Scientist: This site on FN3con mixes strands bearing charged, small polar and valine side chains with proline-rich loops. How does a nanobody cover the nonpolar patches while finding partners for the polar groups it takes out of water?

The target sequence is: MHHHHHHLVPRGSPSPPGNLRVTDVTSTSVTLSWEPPPGPITGYRVEYREAGGEWKEVTVPGSETSYTVTGLKPGTEYEFRVRAVNGAGEGPPSSVSVTT

The starting nanobody is: QVQLVESGGGLVQAGGSLRLSCAASGFTVSSYNIHWYRQAPGKEREWVAAIDYTDGDTHYADSVKGRFTISRDNAKNTVYLQMNSLKPEDTAVYYCNVEIQRRRGTGRTYWGQGTQVTVSA

Here is the predicted structure of the unmutated complex.
Amino acid sequence: MHHHHHHLVPRGSPSPPGNLRVTDVTSTSVTLSWEPPPGPITGYRVEYREAGGEWKEVTVPGSETSYTVTGLKPGTEYEFRVRAVNGAGEGPPSSVSVTT
Amino acid sequence: QVQLVESGGGLVQAGGSLRLSCAASGFTVSSYNIHWYRQAPGKEREWVAAIDYTDGDTHYADSVKGRFTISRDNAKNTVYLQMNSLKPEDTAVYYCNVEIQRRRGTGRTYWGQGTQVTVSA
Repeated sequence: MHHHHHHLVPRGSPSPPGNLRVTDVTSTSVTLSWEPPPGPITGYRVEYREAGGEWKEVTVPGSETSYTVTGLKPGTEYEFRVRAVNGAGEGPPSSVSVTT
Repeated sequence: QVQLVESGGGLVQAGGSLRLSCAASGFTVSSYNIHWYRQAPGKEREWVAAIDYTDGDTHYADSVKGRFTISRDNAKNTVYLQMNSLKPEDTAVYYCNVEIQRRRGTGRTYWGQGTQVTVSA
């Protein structure tokens, strides 16, 4: 009749990653760092573009809280988004912009 | 100087509505993601809503979806949280925040002082 669960089950997609920040910038690369949102995280989706351009996407394992985007144009403003993914789905992004 | 000032909290009966304001200075609200969080005494801070500056899309925690609406007035440099169909469970201090990255390794998260929302049965 009464069930006991040992773990919290995600009720929905994750909250945004916390404290999204740029930790390194070169002329052709940007390193992003973030904090996991509460609960178990299975992955992250990192999206980036030149301001006003087309979005590109990479998938990052849930054990990582940092990623370096390479192959960028120098002196160019880029927008970055990071979304967390859990068993229930993909959450909203945290976003940051920087010029290489 | 970056600053966020929340206002509009108060005491309201269950089923009622409140509109919170997050007045910003020292940055432009349309250039950064703005989030609302809430924290009840003795509980963890809970994310509530966000507006994403890159596309203007809005996002909500499951517990408030359909009842709360985040919006932005760029001319007033202010973000709002319209809270409808309030429940006693919505009782908390509500905070807005922003993360601003000006240079490599110098990003900061800024929080307002909070505004109390109390929903009576």

Colleague: We can compare swaps against the parent sequence, meaning the best design so far. The structures and the changes in binding are all computed predictions, with no measurement to confirm them. Numbering runs sequentially along each chain, without an antibody scheme, and residues are the nanobody's unless we call them the target's.

Scientist: The first round is D52->L + Y53->P + R104->L. In CDR2, D52 hydrogen-bonds to target S95, while Y53 rests against that serine and bonds to target S97. In CDR3, R104 forms a salt bridge with target D24 and touches target V25. Does this variant outperform the starting design?

Colleague: Yes, it is predicted to, and it becomes the parent sequence. L104 settles against target V22, while L52 and P53 only graze the surface. The salt bridge to target R81 passes from D55 to D57, and N33 gains a bond to the target S95 backbone. Nonpolar contact between leucine and valine may help, but no swap can be credited alone.

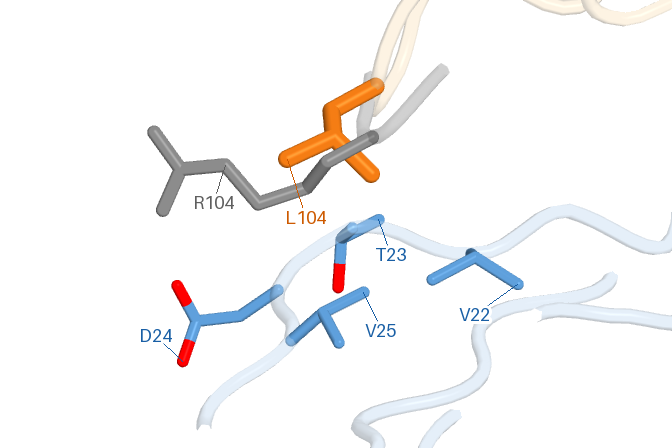
R104->L beside target V22, T23, D24 and V25, with the old side chain gray, the new one orange and the target residues blue. The close-ups each come from a single predicted structure, whose polar contacts are dashed; some don't hold up in repeat predictions, and the text doesn't count them.

Scientist: Consider L104->F + G107->V + R108->F, all in CDR3. L104 contacts target V22, G107 brushes target N19 and R21, and R108 grazes target N19. Does this raise, lower or preserve binding?

Colleague: It lowers predicted binding. F104 spreads across target V22 through V25, V107 meets target N19 and R21, and F108 finds no lasting partner. The broader contact does not explain the loss.

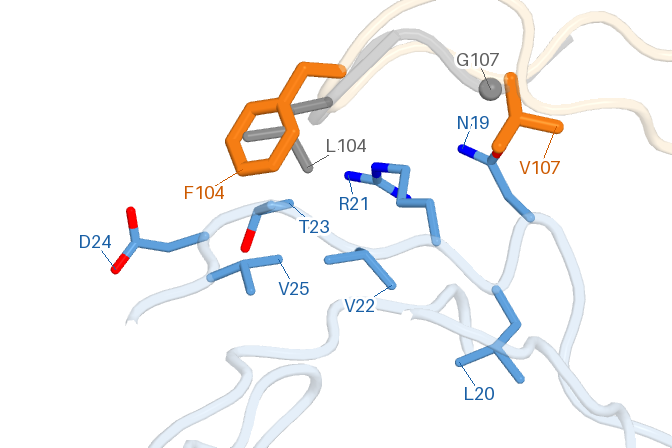
L104->F + G107->V along target residues N19 through V25.

Scientist: Y32 in CDR1 has no stable contact with the target, and D57 in CDR2 pairs with target R81. Does Y32->H + D57->E make the nanobody stickier?

Colleague: Yes, stickier in the model, and both swaps carry forward. E57 keeps the salt bridge, H32 still has no stable contact, and P53 now rests on target S95. The longer glutamate might reach the arginine more comfortably, though an indirect effect of H32 is also possible.

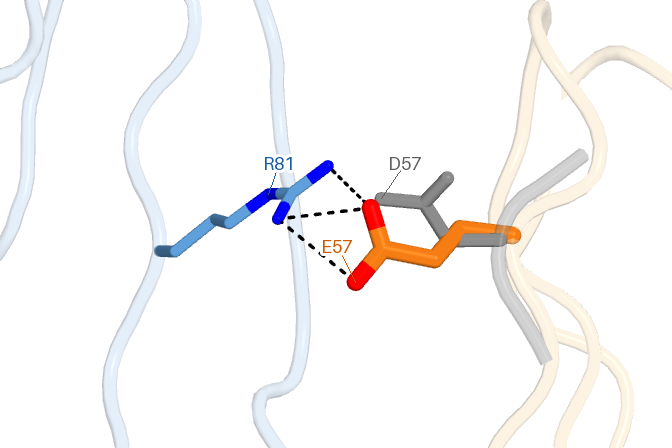
D57->E beside target R81.

Scientist: E99 in CDR3 lies against target G18 and N19, hydrogen-bonding to the latter's backbone. Does E99->R outperform the parent sequence?

Colleague: No, it is predicted to underperform by a wide margin, and the nanobody cannot be placed reliably. A carboxylate can accept a hydrogen bond from a backbone NH. Arginine's bulkier, positive side chain is a donor, so it probably cannot fill that role.

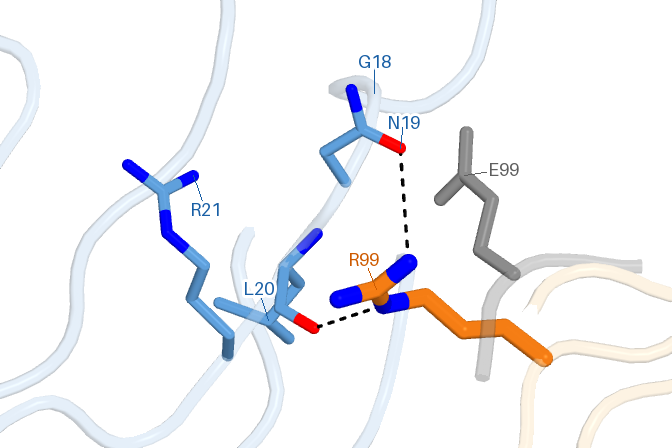
E99->R near target G18, N19, L20 and R21.

Scientist: Consider N33->D + H59->L + L104->M. N33 in CDR1 bonds to the target S95 backbone, H59 in CDR2 sits against target P92 and P93, and L104 touches target V22. What happens to binding?

Colleague: It falls sharply in the prediction. D33 bonds to both backbone and side chain of target S95, but L59 touches only target P93, and M104 shifts to target T23 through V25. Leaving target P92 or V22 may be costly, though this round cannot separate the causes.

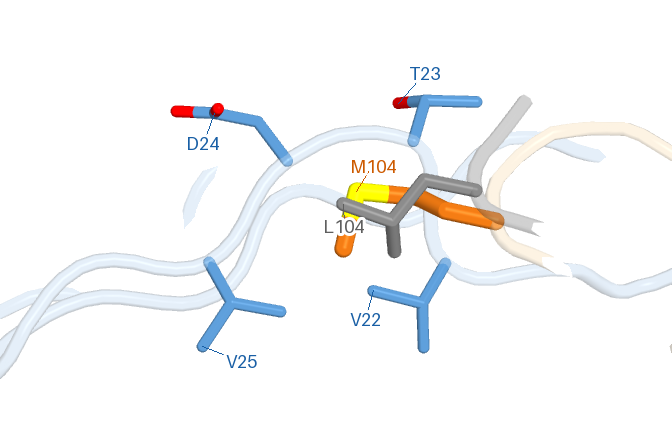
L104->M beside target V22 through V25.

Scientist: P53 rests on target S95, H59 on target P92 and P93, and L104 on target V22. Does P53->Q + H59->F + L104->F make the nanobody stickier?

Colleague: No, it is modelled as far less sticky, with no dependable arrangement from which to read contacts. Both F104 and a replacement for H59 appear in earlier losing combinations, which makes them suspects without isolating either.

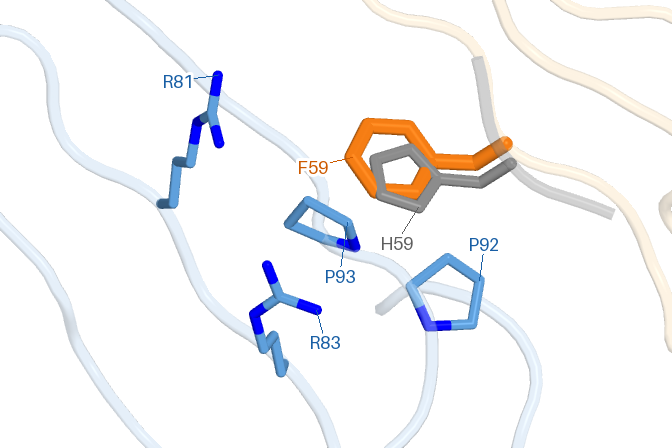
H59->F among target R81, R83, P92 and P93.

Scientist: E57 pairs with target R81, and L104 covers target V22. Does E57->L + L104->D outperform the parent sequence?

Colleague: No, it underperforms badly in the prediction, and the docking is uncertain. Either swap could be responsible: leucine cannot form the salt bridge, and aspartate brings a charge to a nonpolar contact near the target's acidic D24.

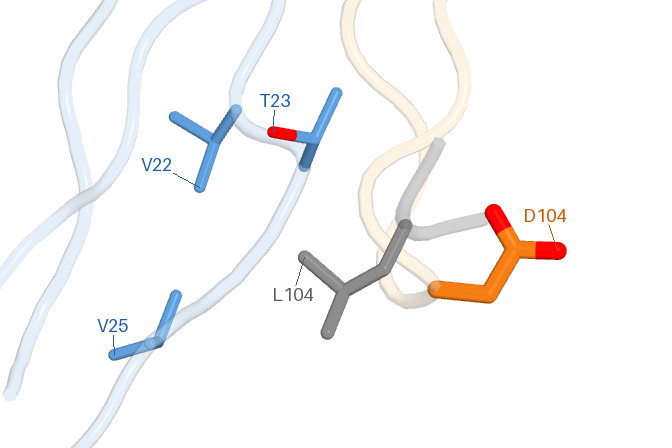
L104->D near target V22, T23 and V25.

Scientist: Consider N33->S, replacing the asparagine that bonds to the target S95 backbone. Does it raise, lower or preserve binding?

Colleague: It lowers computed binding greatly. S33 only skims target S95, P53 loses contact with that serine, and E99 leaves target G18. The new side chain is probably too short to keep the hydrogen bond.

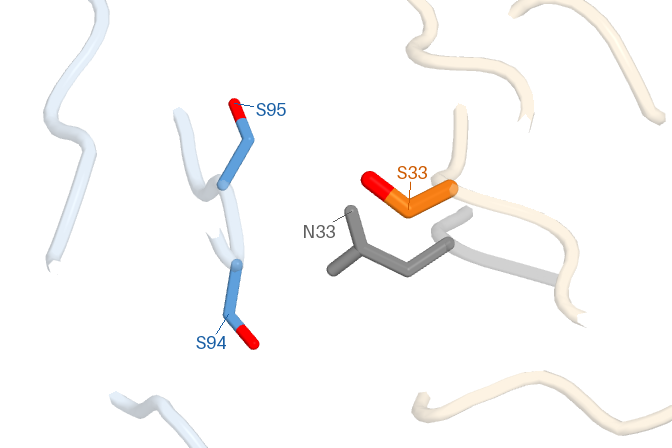
N33->S beside target S94 and S95.

Scientist: L104 leans on target V22, and G105 hydrogen-bonds to that same residue, backbone to backbone. Does L104->G + G105->Q make the nanobody stickier?

Colleague: No, it is expected to be much less sticky, and no trustworthy complex emerges. Replacing leucine with glycine removes a nonpolar side chain, while moving the flexible glycine along the loop may disturb the backbone pairing.

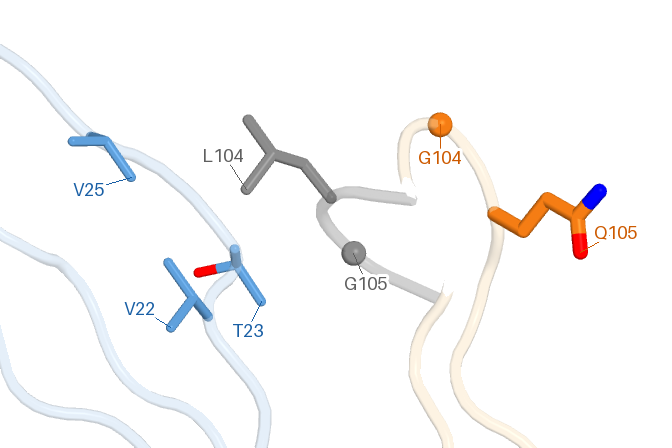
L104->G + G105->Q laid onto the earlier design's pose, beside target V22, T23 and V25.

Scientist: N33 bonds to the target S95 backbone, and R108 only brushes target N19. Does N33->V + R108->V outperform the parent sequence?

Colleague: No, the model has it underperforming. V33 touches target S95, V108 has no persistent contact, and both P53 and E99 lose packing. Valine's side chain cannot hydrogen-bond, which may explain the loss, although the swap at 108 could contribute.

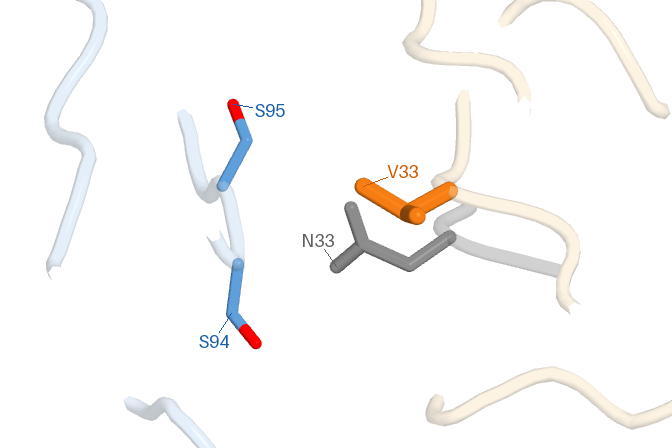
N33->V beside target S94 and S95.

Scientist: Consider L52->I. In the parent sequence's current model, L52 lies against target P93. Does the isomer raise, lower or preserve binding?

Colleague: It lowers predicted binding. I52 only grazes target R81, P93 and S95, and P53 loses its contact. New hydrogen bonds from N33 to target S95 and from T54 to target E79 do not compensate. Branching closer to the backbone may fit this spot less well.

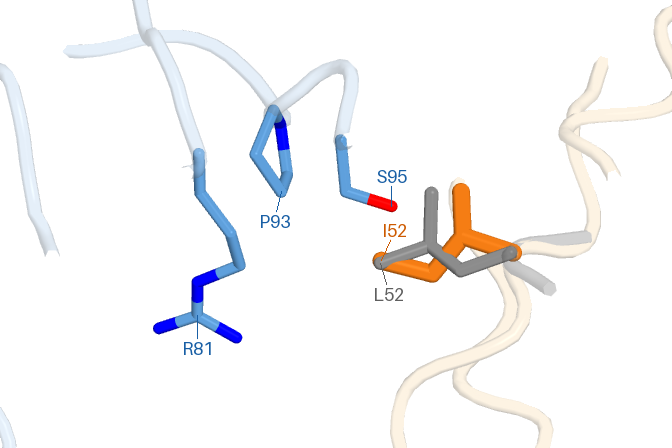
L52->I among target R81, P93 and S95.

Scientist: G105 pairs its backbone with target V22, and R108 lightly touches target N19. Does G105->Y + R108->I make the nanobody stickier?

Colleague: No, less sticky by prediction. Y105 keeps the backbone bond and adds contact with target T23, while I108 has no steady partner, so the contacts offer little explanation. Each nonpolar replacement of R108 has come with a loss, but always alongside other swaps.

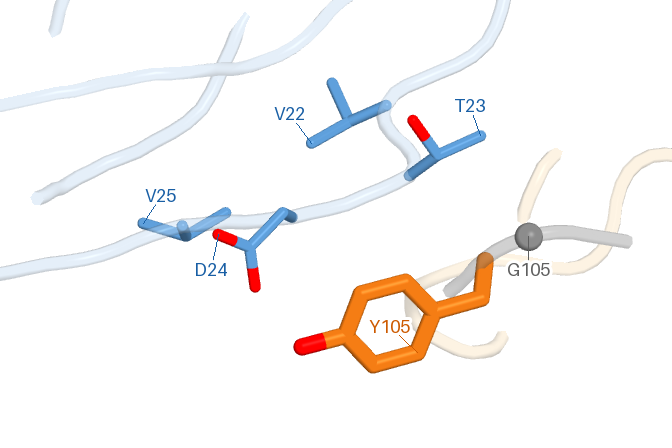
G105->Y along target V22 through V25.

Scientist: N33 has its bond to the target S95 backbone. Does N33->D on its own outperform the parent sequence?

Colleague: Yes, it outperforms in the prediction and becomes the new parent sequence. D33 nestles against target S95 and bonds to both its backbone and its hydroxyl, although P53 loses contact there. Aspartate has asparagine's reach and can accept hydrogen bonds at both oxygens, which probably suits this serine. The earlier loss with D33 now points to H59->L, L104->M or the combination.

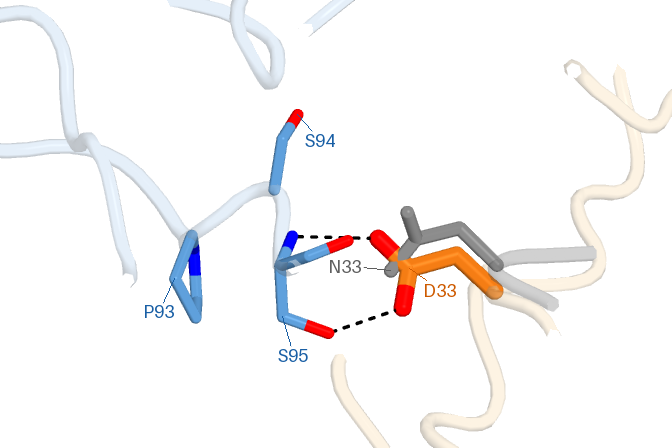
N33->D beside target P93, S94 and S95.

Scientist: Consider L104->N. The leucine now touches target V22 and T23. Does this raise, lower or preserve binding?

Colleague: It lowers modelled binding steeply. N104 makes no lasting contact, and G105 loses its backbone bond to target V22. Asparagine is similar in size but polar, so leucine's nonpolar contact may be what holds the neighbouring backbone against the strand.

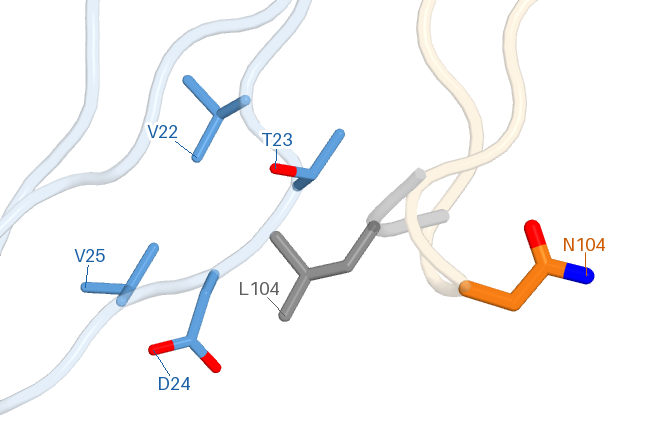
L104->N beside target V22 through V25.

Scientist: D33 bonds to target S95, L52 skims target R81, P93 and S95, and L104 covers target V22 and T23. Does D33->N + L52->D + L104->R, which restores the starting residues there, make the nanobody stickier?

Colleague: No, far less sticky in the prediction, with no reliable placement. It undoes the favorable swap at 33 and replaces two leucines with charged residues, which may be costly to bury. Their separate shares are unknown.

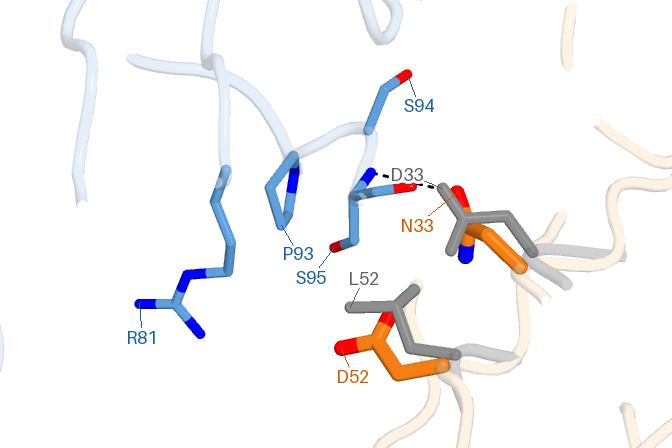
D33->N + L52->D near target R81, P93, S94 and S95.

Scientist: With D33 on target S95, L104 on target V22 and T23, and G107 brushing target N19 and R21, does D33->N + L104->R + G107->S outperform the parent sequence?

Colleague: No, it is computed to fall far behind. N33 keeps only the backbone bond, and R104 lies along target T23 through V25, missing target V22. S107 bonds to target N19 and touches target R21. The contacts lost at 33 and 104 seem the likelier cause.

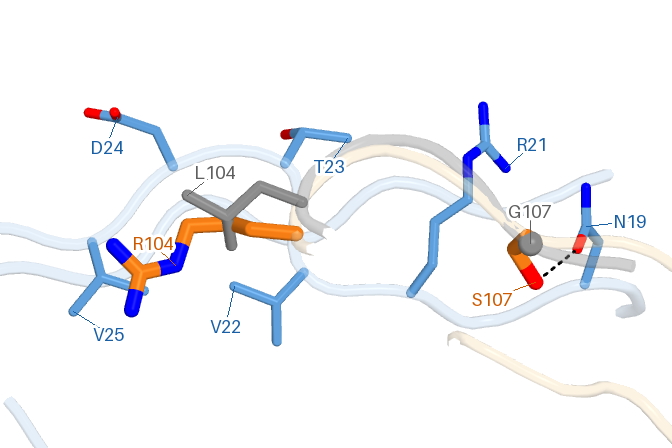
L104->R + G107->S beside target N19 and R21 through V25.

Scientist: Consider G107->S alone, where glycine just grazes target N19 and R21. Does it raise, lower or preserve binding?

Colleague: It roughly preserves predicted binding, so the parent sequence stays. S107 gains a hydrogen bond to target N19 while E99 loses packing against target G18 and N19, perhaps an even trade. This suggests that the previous round's loss comes mainly from one or both of its other swaps.

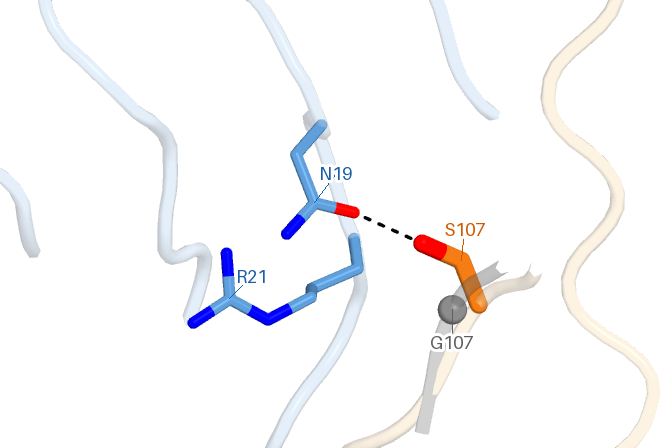
G107->S beside target N19 and R21.

Scientist: Which design comes out best overall?

Colleague: The one carrying Y32->H + N33->D + D52->L + Y53->P + D57->E + R104->L. It is predicted to bind far better than the start, and its interface is modelled with confidence.

Its sequence is: QVQLVESGGGLVQAGGSLRLSCAASGFTVSSHDIHWYRQAPGKEREWVAAILPTDGETHYADSVKGRFTISRDNAKNTVYLQMNSLKPEDTAVYYCNVEIQRRLGTGRTYWGQGTQVTVSA

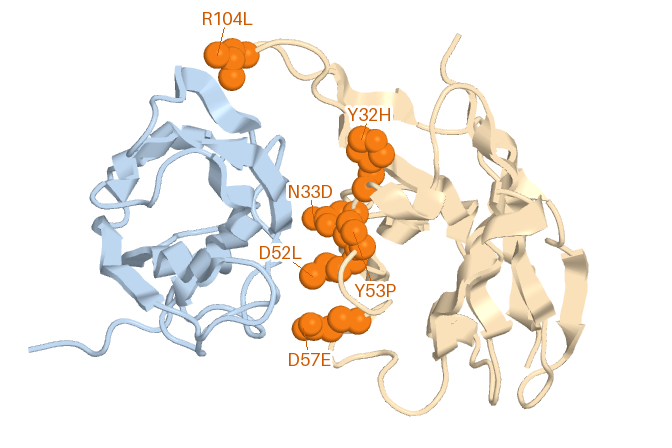
The whole final complex, with the target pale blue, the nanobody pale orange and the side chains that differ from the start as orange spheres.

Scientist: So what does this target want from a binder?

Colleague: The predictions favor well-placed acidic side chains: D33 at target S95, E99 at the target N19 backbone, and E57 opposite target R81, though E57 is never changed alone. They also favor leucine at 104 against target V22 and T23, with Q101 and the G105 backbone bonding to the target V22 backbone. Ring-shaped side chains cover the prolines, with H35 on target P16, framework W47 on target P16 and P92, and H59 on target P92 and P93. The roles of H35 and W47 rest on modelled contacts only.

The predictions argue against reversing the charge at 99, shortening 33 to serine, putting asparagine at 104 or exchanging leucine for isoleucine at 52. Replacing H59, G105 or R108 also fares poorly, though only combinations support that. Extra contact alone is no sign of improvement: every variant that gives up L104 is predicted to bind less well, even when its replacement touches more of the strand.